The target is the phosphocarrier protein NPr: MDKVIRRMEIVNEKGLHARAAAKLVEVVEGFDARAEVSCNGQSASGDSIMGLLMLAAAKGTTIDVEVVGPDATPLAEAVSALVADRFGESM

The starting antibody Fv, with its heavy and light chains each numbered sequentially: VH: EVQLVQSGAEVKKPGASVKVSCKASGYNITIYYMHWVRQAPGQGLEWIGYINVRKGKATYARKFQGRVTMTADTSTSTVYMELSSLRSEDTAVYYCARSFLYLSRDLGYWGQGTLVTVSS VL: DVQVTQSPSSLSASVGDRVTITCRSSQSLLDKYGIQLLSWYLHKPGKAPQLLIYEGEYRNSGVPDRFSGSGSGTDFTLTISSLQPEDFATYYCQQGVSERPTFGQGTKVEIK

Modelled complex:
């Protein structure tokens, strides 16, 4: 199984809030892989909205995303694109 | 930046087929769904289907099931829509549109459109 | 299939007017993640459609703040707070809750 680690910065104004967490979970569930999101010494499964909310990752926070599974590379690319695109938020 | 460039206008006779291409740039086409939407003269927007390029699997509107085929060529970053058994009511502008986010069905990026005219 | 119906089919308005367009769905557009899967598009003849509002209320990048979306479940509204000359167009709502998206019939906004 492939393992991929990506570091990325939260760039949307609201950060990893409820809607953003829901979008991230939706992306993760679309791939045959598992993701773990870490920041500030805390981590959460990429399929847990409540876990992601507890990270409190605000704008400017760097998160590490570790992805494992047959789809690790395409999921890592999709998560990177989602975060860079501000979770689809205009600000 | 994301760009979708479609093939040129087509004129076809009833009963023929048409294959419209949509060349994508600025992103990896295996990450986002590609949709096709048309607008006939005097009509509204009508969704035709989408393709999941990574899995090579398409979902079509019930109206078009059996007449439409969507394919992709990842080596050229191009998605195709083929519509067969053409009728005059298939005269329309056909658009490719990329989903806004992975798995979303919001159509955030659009090609310029391809006019397909079906006439005797 | 999920159907969405817009009201009105057309309207006439002047620059500066507040315009409201409604979209009603045959079933709830709330997905399993708590997101309202309703989007709004602007379409002018000879141009590709443009995404204005996604997930019921969020403006796409570059869309002026005079455009706002609201509503939930089956009833949604697009509001243009002060109509500008470039806003005369046809507007479409679109549901994304099912695997087969569908568009409303469109609302044409014309100059009075």
């Amino acid at each position: 199984m492939d393992k991929v680690i990506r570091r990325m910065e939260i760039v949307n104004e609201k950060g990893l809030h409820a809607r953003a967490a829901a979008k991230l979970v939706e992306v993760v569930e679309g791939f045959d892989a598992r993701a773990e999101v870490s920041c500030n010494g805390q981590s959460a499964s990429g399929d847990s909205i409540m876990g992601l909310l507890m990270l409190a990752a605000a704008k400017g926070t760097t998160i590490d995303v570790e992805v494992v599974g047959p789809d690790a590379t395409p999921l890592a690319e999709a998560v990177s694109a989602l975060v860079a695109d501000r979770f689809g938020e205009s600000m | 930046e994301v760009q979708l460039v479609q093939s040129g206008a087509e004129v076809k006779k009833p009963g023929a087929s048409v294959k419209v291409s949509c060349k994508a740039s600025g992103y990896n086409i295996t990450i986002y769904y590609m949709h096709w939407v048309r607008q006939a003269p005097g009509q509204g927007l009508e969704w035709i289907g989408y393709i999941n390029v990574r899995k090579g699997k398409a979902t079509y509107a019930r109206k078009f099931q059996g007449r439409v085929t969507m394919t992709a060529d990842t080596s050229t970053s191009t998605v195709y829509m083929e519509l067969s058994s053409l009728r005059s009511e298939d005269t329309a502008v056909y658009y490719c549109a990329r989903s806004f986010l992975y798995l979303s069905r919001d159509l955030g990026y659009w090609g310029q459109g391809t006019l397909v005219t079906v006439s005797s | 299939d999920v159907q969405v119906t817009q009201s009105p089919s057309s309207l006439s308005a002047s620059v500066g007017d507040r315009v409201t367009i409604t979209c009603r769905s045959s079933q709830s557009l709330l997905d399993k993640y708590g997101i309202q899967l309703l989007s709004w598009y602007l379409h002018k003849p000879g141009k590709a459609p443009q995404l204005l509002i996604y997930e019921g209320e969020y403006r796409n990048s570059g869309v002026p703040d005079r455009f706002s979306g609201s509503g939930s479940g089956t009833d949604f509204t697009l509001t243009i707070s002060s109509l500008q000359p470039e806003d005369f167009a046809t507007y479409y709502c679109q549901q994304g809750v099912s695997e087969r998206p569908t568009f409303g019939q469109g609302t044409k906004v014309e100059i009075k």

All structures and binding effects described here were predicted by computation, and none was measured.

## Variant 1: heavy L103N, light E55Q

Heavy Leu103 in CDR-H3 lay against target Glu26, and light Glu55 in CDR-L2 formed salt bridges with target Arg19 and Lys23. After heavy L103N and light E55Q, the modelled interface was plausibly far less stable, so the starting design remained the baseline. No reliable binding arrangement emerged. Lost charge pairing was a likely cause, although the two substitutions were not separated.

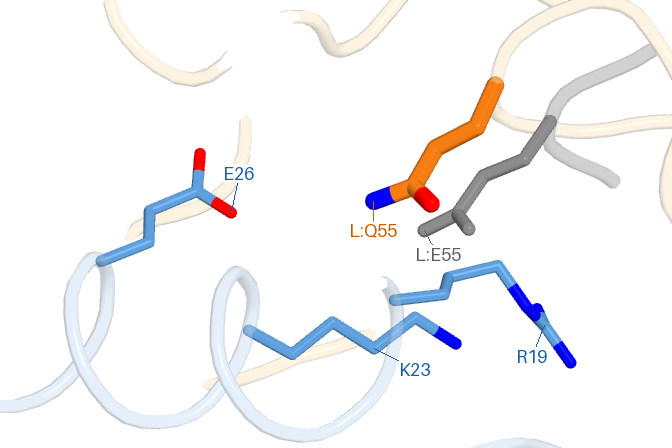
Light E55Q, with the old side chain in gray, the new one in orange, and target Arg19, Lys23 and Glu26 in blue. In every panel, a dashed line is a polar contact in that particular model; the text follows the consensus of the predictions, so the two can differ.

## Variant 2: heavy Y32S/F100H/S104L, light E55T

Heavy Tyr32 grazed target Ala81, heavy Phe100 rested on target Gly88, and heavy Ser104 had no regular partner, while light Glu55 held its salt bridges. Replacing all four seemed to diminish predicted affinity sharply. The antibody could not be placed with confidence. Again the carboxylate was gone, but the heavy-chain changes may also have contributed.

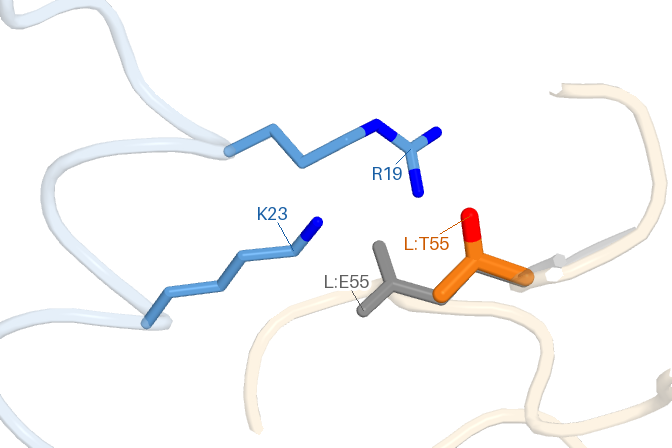
Light E55T beside target Arg19 and Lys23.

## Variant 3: heavy I31D/L103I, light Y58F/S61R

Heavy Ile31 sat against target Glu77 and Ala78, heavy Leu103 against target Glu26, and light Tyr58 against target Arg19; light Ser61 made no lasting contact. In short, the prediction for this set was much worse binding, with no dependable structure. An aspartate near target Glu77 could be repelled, though that was only one suspect among four.

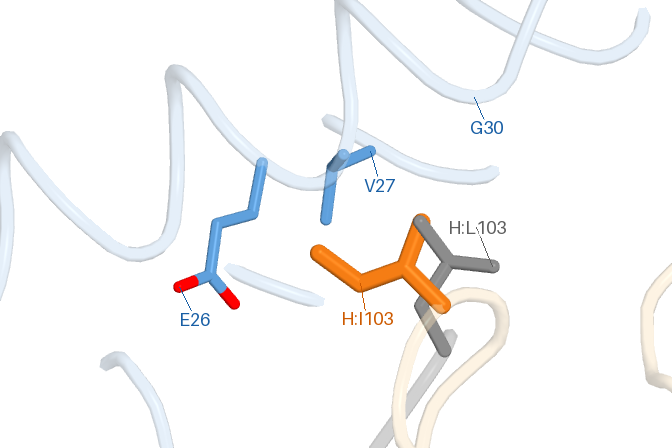
Heavy L103I with target Glu26, Val27 and Gly30.

## Variant 4: light E55K

This substitution reversed the charge that paired with target Arg19 and Lys23. The interface was predicted to be far less stable, and its geometry was unresolved. As a lone change, it showed that this position mattered, presumably because lysine put a positive charge where two basic target side chains had shared a negative one.

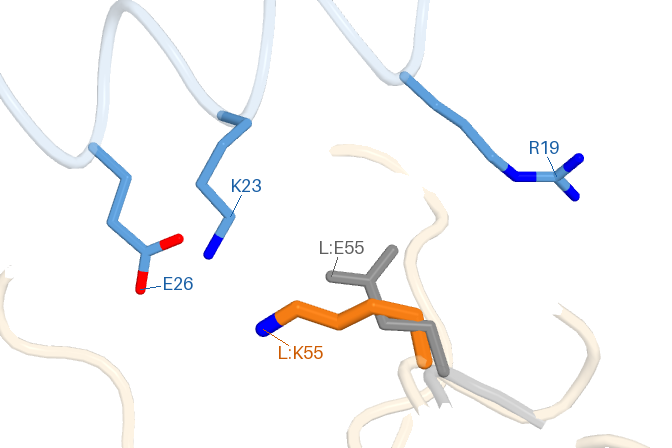
Light E55K with target Arg19, Lys23 and Glu26.

## Variant 5: heavy L101I

Heavy Leu101 in CDR-H3 nestled against target Leu82 and Gly88. L101I seemed to leave predicted affinity intact and was not carried forward. Isoleucine still reached target Leu82 and exchanged the Gly88 contact for one with Lys23, suggesting that an aliphatic side chain of the same size served about equally well.

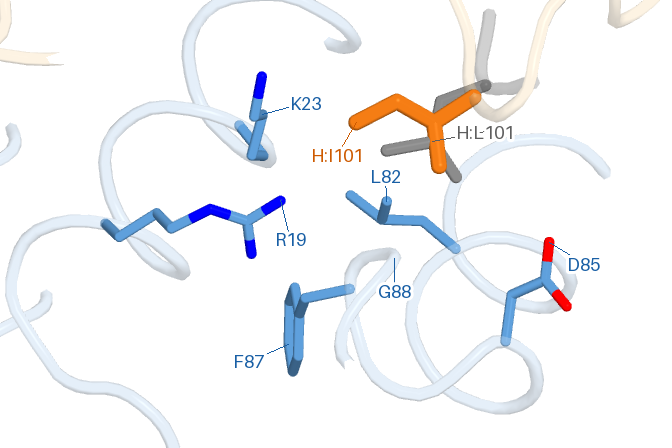
Heavy L101I among target Lys23, Leu82, Phe87 and Gly88.

## Variant 6: light Y58K

Light Tyr58 in CDR-L2 leaned on target Arg19. The computed verdict on Y58K was likely worse binding. There was no trustworthy structure to inspect, but an aromatic ring can lie favorably along an arginine, whereas a lysine would tend to repel it.

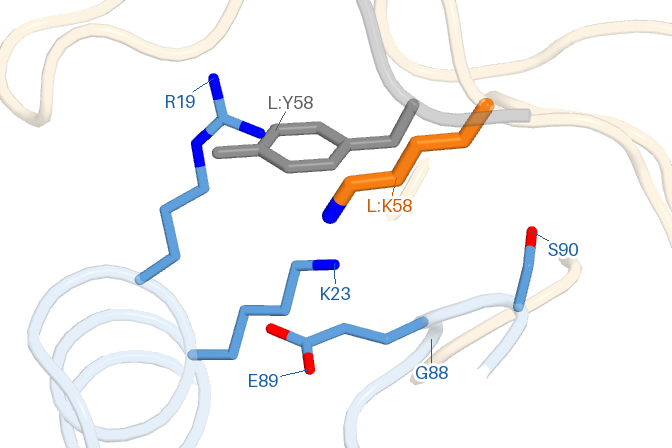
Light Y58K near target Arg19, Lys23 and Gly88 to Ser90.

## Variant 7: heavy R54K/Y102K/L103V, light Y58F

Heavy Arg54 in CDR-H2 formed a salt bridge with target Asp71 and touched Phe31 and Pro74. Heavy Tyr102 covered target Val27, Gly30 and Phe31, and both binder residues hydrogen-bonded to the Gly30 backbone. Heavy Leu103 and light Tyr58 met target Glu26 and Arg19, respectively. With all four substituted, the modelled interface was plausibly far less stable. No convincing complex emerged, perhaps because so much packing was disturbed at once.

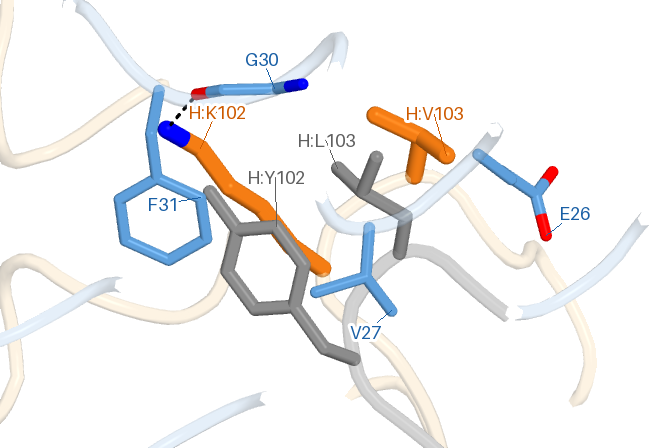
Heavy Y102K/L103V with target Glu26, Val27, Gly30 and Phe31.

## Variant 8: light I35F

Light Ile35 in CDR-L1 only brushed target Ala22 and Lys23. I35F seemed to enhance predicted affinity, and this variant became the baseline. Phenylalanine settled against target Arg19, Ala22 and Lys23, probably because its larger ring could cover the alanine and the aliphatic stems of the basic residues. Elsewhere, heavy Arg54 lost its hydrogen bond to the target Gly30 backbone.

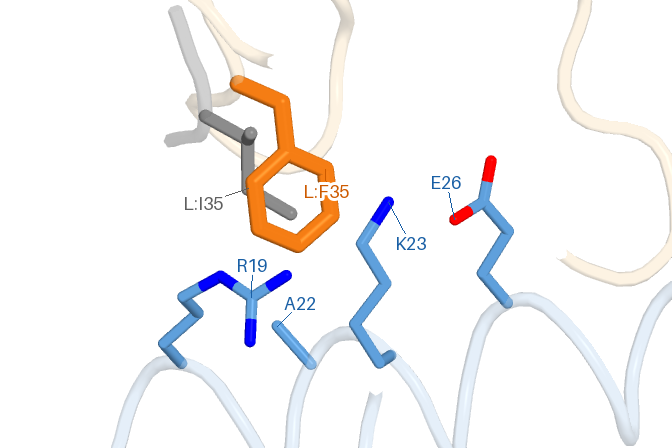
Light I35F with target Arg19, Ala22, Lys23 and Glu26.

## Variant 9: heavy R54N/L101F/Y102I, light E55I

In the new baseline, heavy Arg54 engaged target Phe31, Asp71 and Pro74; heavy Leu101 met target Lys23, Leu82 and Gly88; and heavy Tyr102 contacted target Val27, Gly30 and Phe31. Light Glu55 still bridged target Arg19 and Lys23. Put briefly, replacing these four gave much worse predicted binding. The docking was uncertain, and removing salt bridges from both chains was a reasonable explanation.

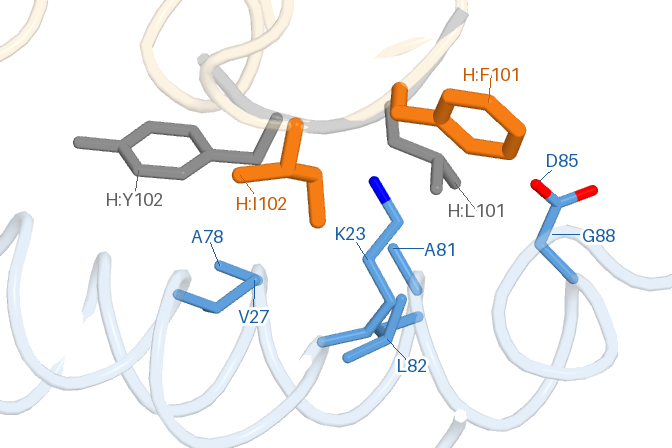
Heavy L101F/Y102I with target Lys23, Val27, Ala78, Leu82 and Gly88.

## Variant 10: heavy Y32M/L101Y

Heavy Tyr32 in CDR-H1 skimmed target Ala81, while heavy Leu101 lay among target Lys23, Leu82 and Gly88. After Y32M/L101Y, the computed interface was plausibly less stable. The methionine found no consistent partner, and the new tyrosine kept only target Leu82. A bulky, polar-tipped ring may have fitted poorly there, although Y32M could have shared the blame.

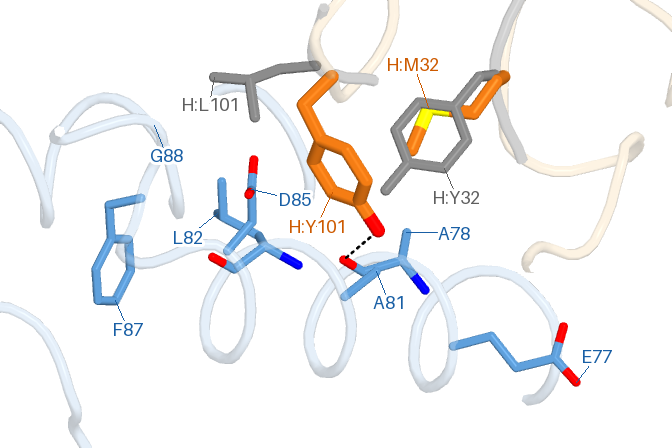
Heavy Y32M/L101Y with target Ala81, Leu82, Asp85 and Gly88.

## Variant 11: light E55L

Leucine replaced the glutamate that paired with target Arg19 and Lys23. E55L seemed to diminish predicted affinity greatly, leaving no well-defined complex. Since leucine is neutral, charge repulsion could not explain this result. The simplest reading, consistent with the glutamine, threonine, lysine and isoleucine variants, was that the negative charge itself was needed.

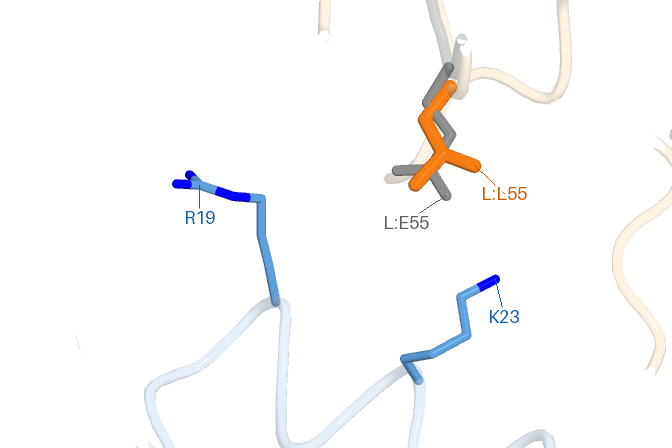
Light E55L beside target Arg19 and Lys23.

## Variant 12: heavy S104T

Heavy Ser104 in CDR-H3 had no persistent contact with the target. The prediction for S104T came down to likely no change in binding, so the baseline kept serine. Threonine just reached target Lys23, apparently too lightly for its extra methyl group to matter.

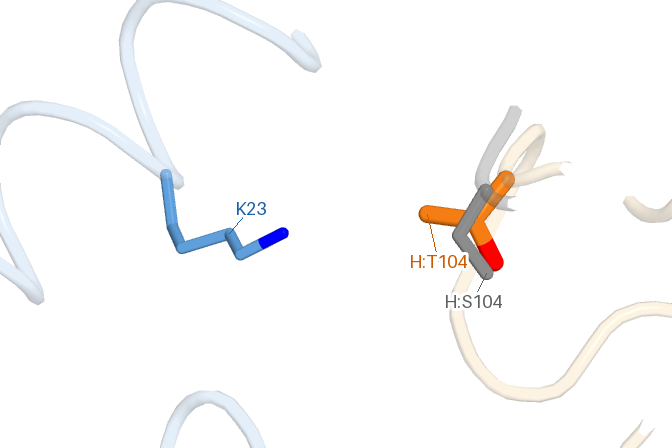
Heavy S104T near target Lys23.

## Variant 13: heavy Y32L/Y102S/L103N, light L37R

Heavy Tyr102 lay on target Val27 and Phe31 and hydrogen-bonded to the Gly30 backbone. Heavy Tyr32 grazed target Ala81, heavy Leu103 now only brushed target Glu26 and Gly30, and light Leu37 in CDR-L1 had no stable contact. With these four substitutions, the modelled interface was plausibly more stable, and the variant became the baseline.

Light Arg37 formed a salt bridge with target Glu26, and heavy Ser102 hydrogen-bonded to the same glutamate. Heavy Leu32 and Asn103 had no regular partners. Heavy Arg54 regained its bond to target Gly30, light Tyr33 picked up target Val25, and light Tyr58 gained a hydrogen bond to target Arg19. Target Glu26 sat near the like-charged light Asp31, so a positive partner may have been especially useful, but no substitution was tested alone. The presence of heavy L103N here also suggested that light E55Q had been the main problem in variant 1.

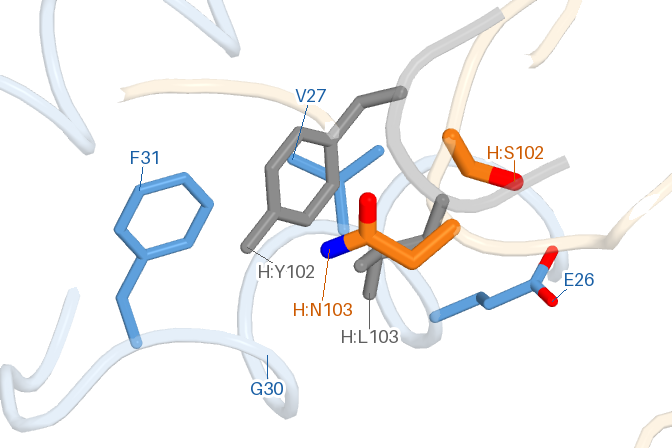
Heavy Y102S/L103N with target Glu26, Val27, Gly30 and Phe31.

## Variant 14: heavy L32Y/S102P

Heavy Leu32, which lacked a firm contact, reverted to tyrosine, and proline replaced heavy Ser102, which had hydrogen-bonded to target Glu26. The pair seemed to enhance predicted affinity greatly and was carried into the baseline.

Heavy Pro102 fitted against target Val27 and Ala78, while heavy Tyr32 again skimmed target Ala81. Heavy Asn103 now hydrogen-bonded to the backbone of target Glu26 and Val27. Proline may have filled a small nonpolar patch while stiffening CDR-H3 in a shape that positioned the asparagine, though the restored tyrosine could also have helped.

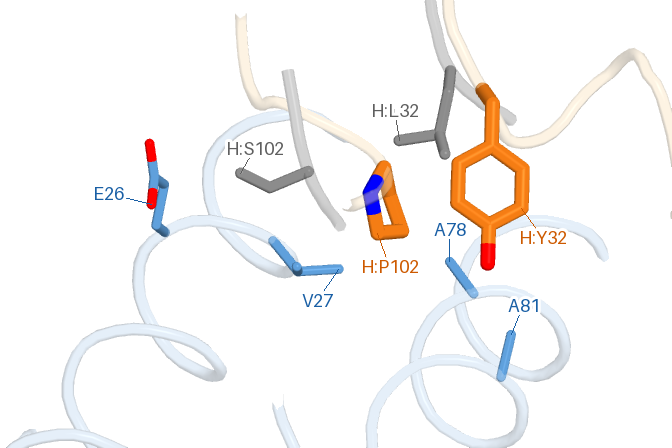
Heavy L32Y/S102P with target Glu26, Val27, Ala78 and Ala81.

## Variant 15: heavy R54Y

Heavy Arg54 paired with target Asp71, bonded to the Gly30 backbone and rested on Phe31 and Pro74. In brief, R54Y was predicted to leave binding about the same, and the baseline kept arginine. Tyrosine retained only the contact with target Pro74. The contacts did not explain why losing the others cost so little.

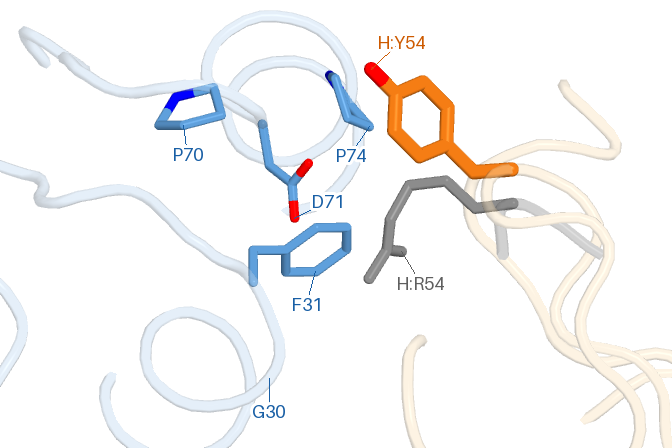
Heavy R54Y with target Gly30, Phe31, Asp71 and Pro74.

## What the predictions favored

The best design was variant 14, with far better predicted binding than the start. It carried heavy Y102P/L103N and light I35F/L37R: VH: EVQLVQSGAEVKKPGASVKVSCKASGYNITIYYMHWVRQAPGQGLEWIGYINVRKGKATYARKFQGRVTMTADTSTSTVYMELSSLRSEDTAVYYCARSFLPNSRDLGYWGQGTLVTVSS VL: DVQVTQSPSSLSASVGDRVTITCRSSQSLLDKYGFQRLSWYLHKPGKAPQLLIYEGEYRNSGVPDRFSGSGSGTDFTLTISSLQPEDFATYYCQQGVSERPTFGQGTKVEIK

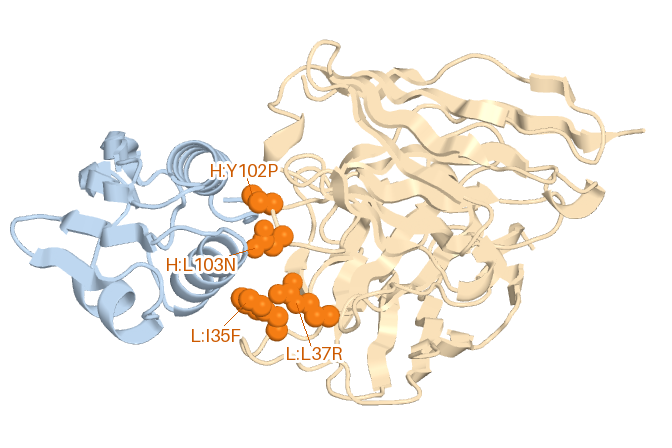
The whole final complex, with the target in pale blue, the binder in pale orange and the side chains that differ from the start as orange spheres.

The predictions most clearly favored an acidic residue at light 55, facing target Arg19 and Lys23, supported by aromatic rings at light 35 and 58. Further along that target helix, the best design met Glu26 and Glu29 with light Arg37 and Lys32, respectively, while light Tyr33 lay across both glutamates.

In the heavy chain, they favored a medium-sized aliphatic residue at 101 against target Leu82. Proline at 102 against target Val27 and Ala78, and a backbone-binding asparagine at 103, were favored too, although these, like light Arg37, were tested only in combinations. Heavy Asn28 and Ile31 held the target helix around Glu77, and heavy Phe100 and light Tyr54 held the loop at Gly88. Heavy 54 accepted tyrosine, and heavy 104 threonine, with little computed effect.

The changes to avoid, on these predictions, were neutralizing or reversing the charge at light 55, putting lysine at light 58 beside target Arg19 and, less certainly, placing a large aromatic ring at heavy 101.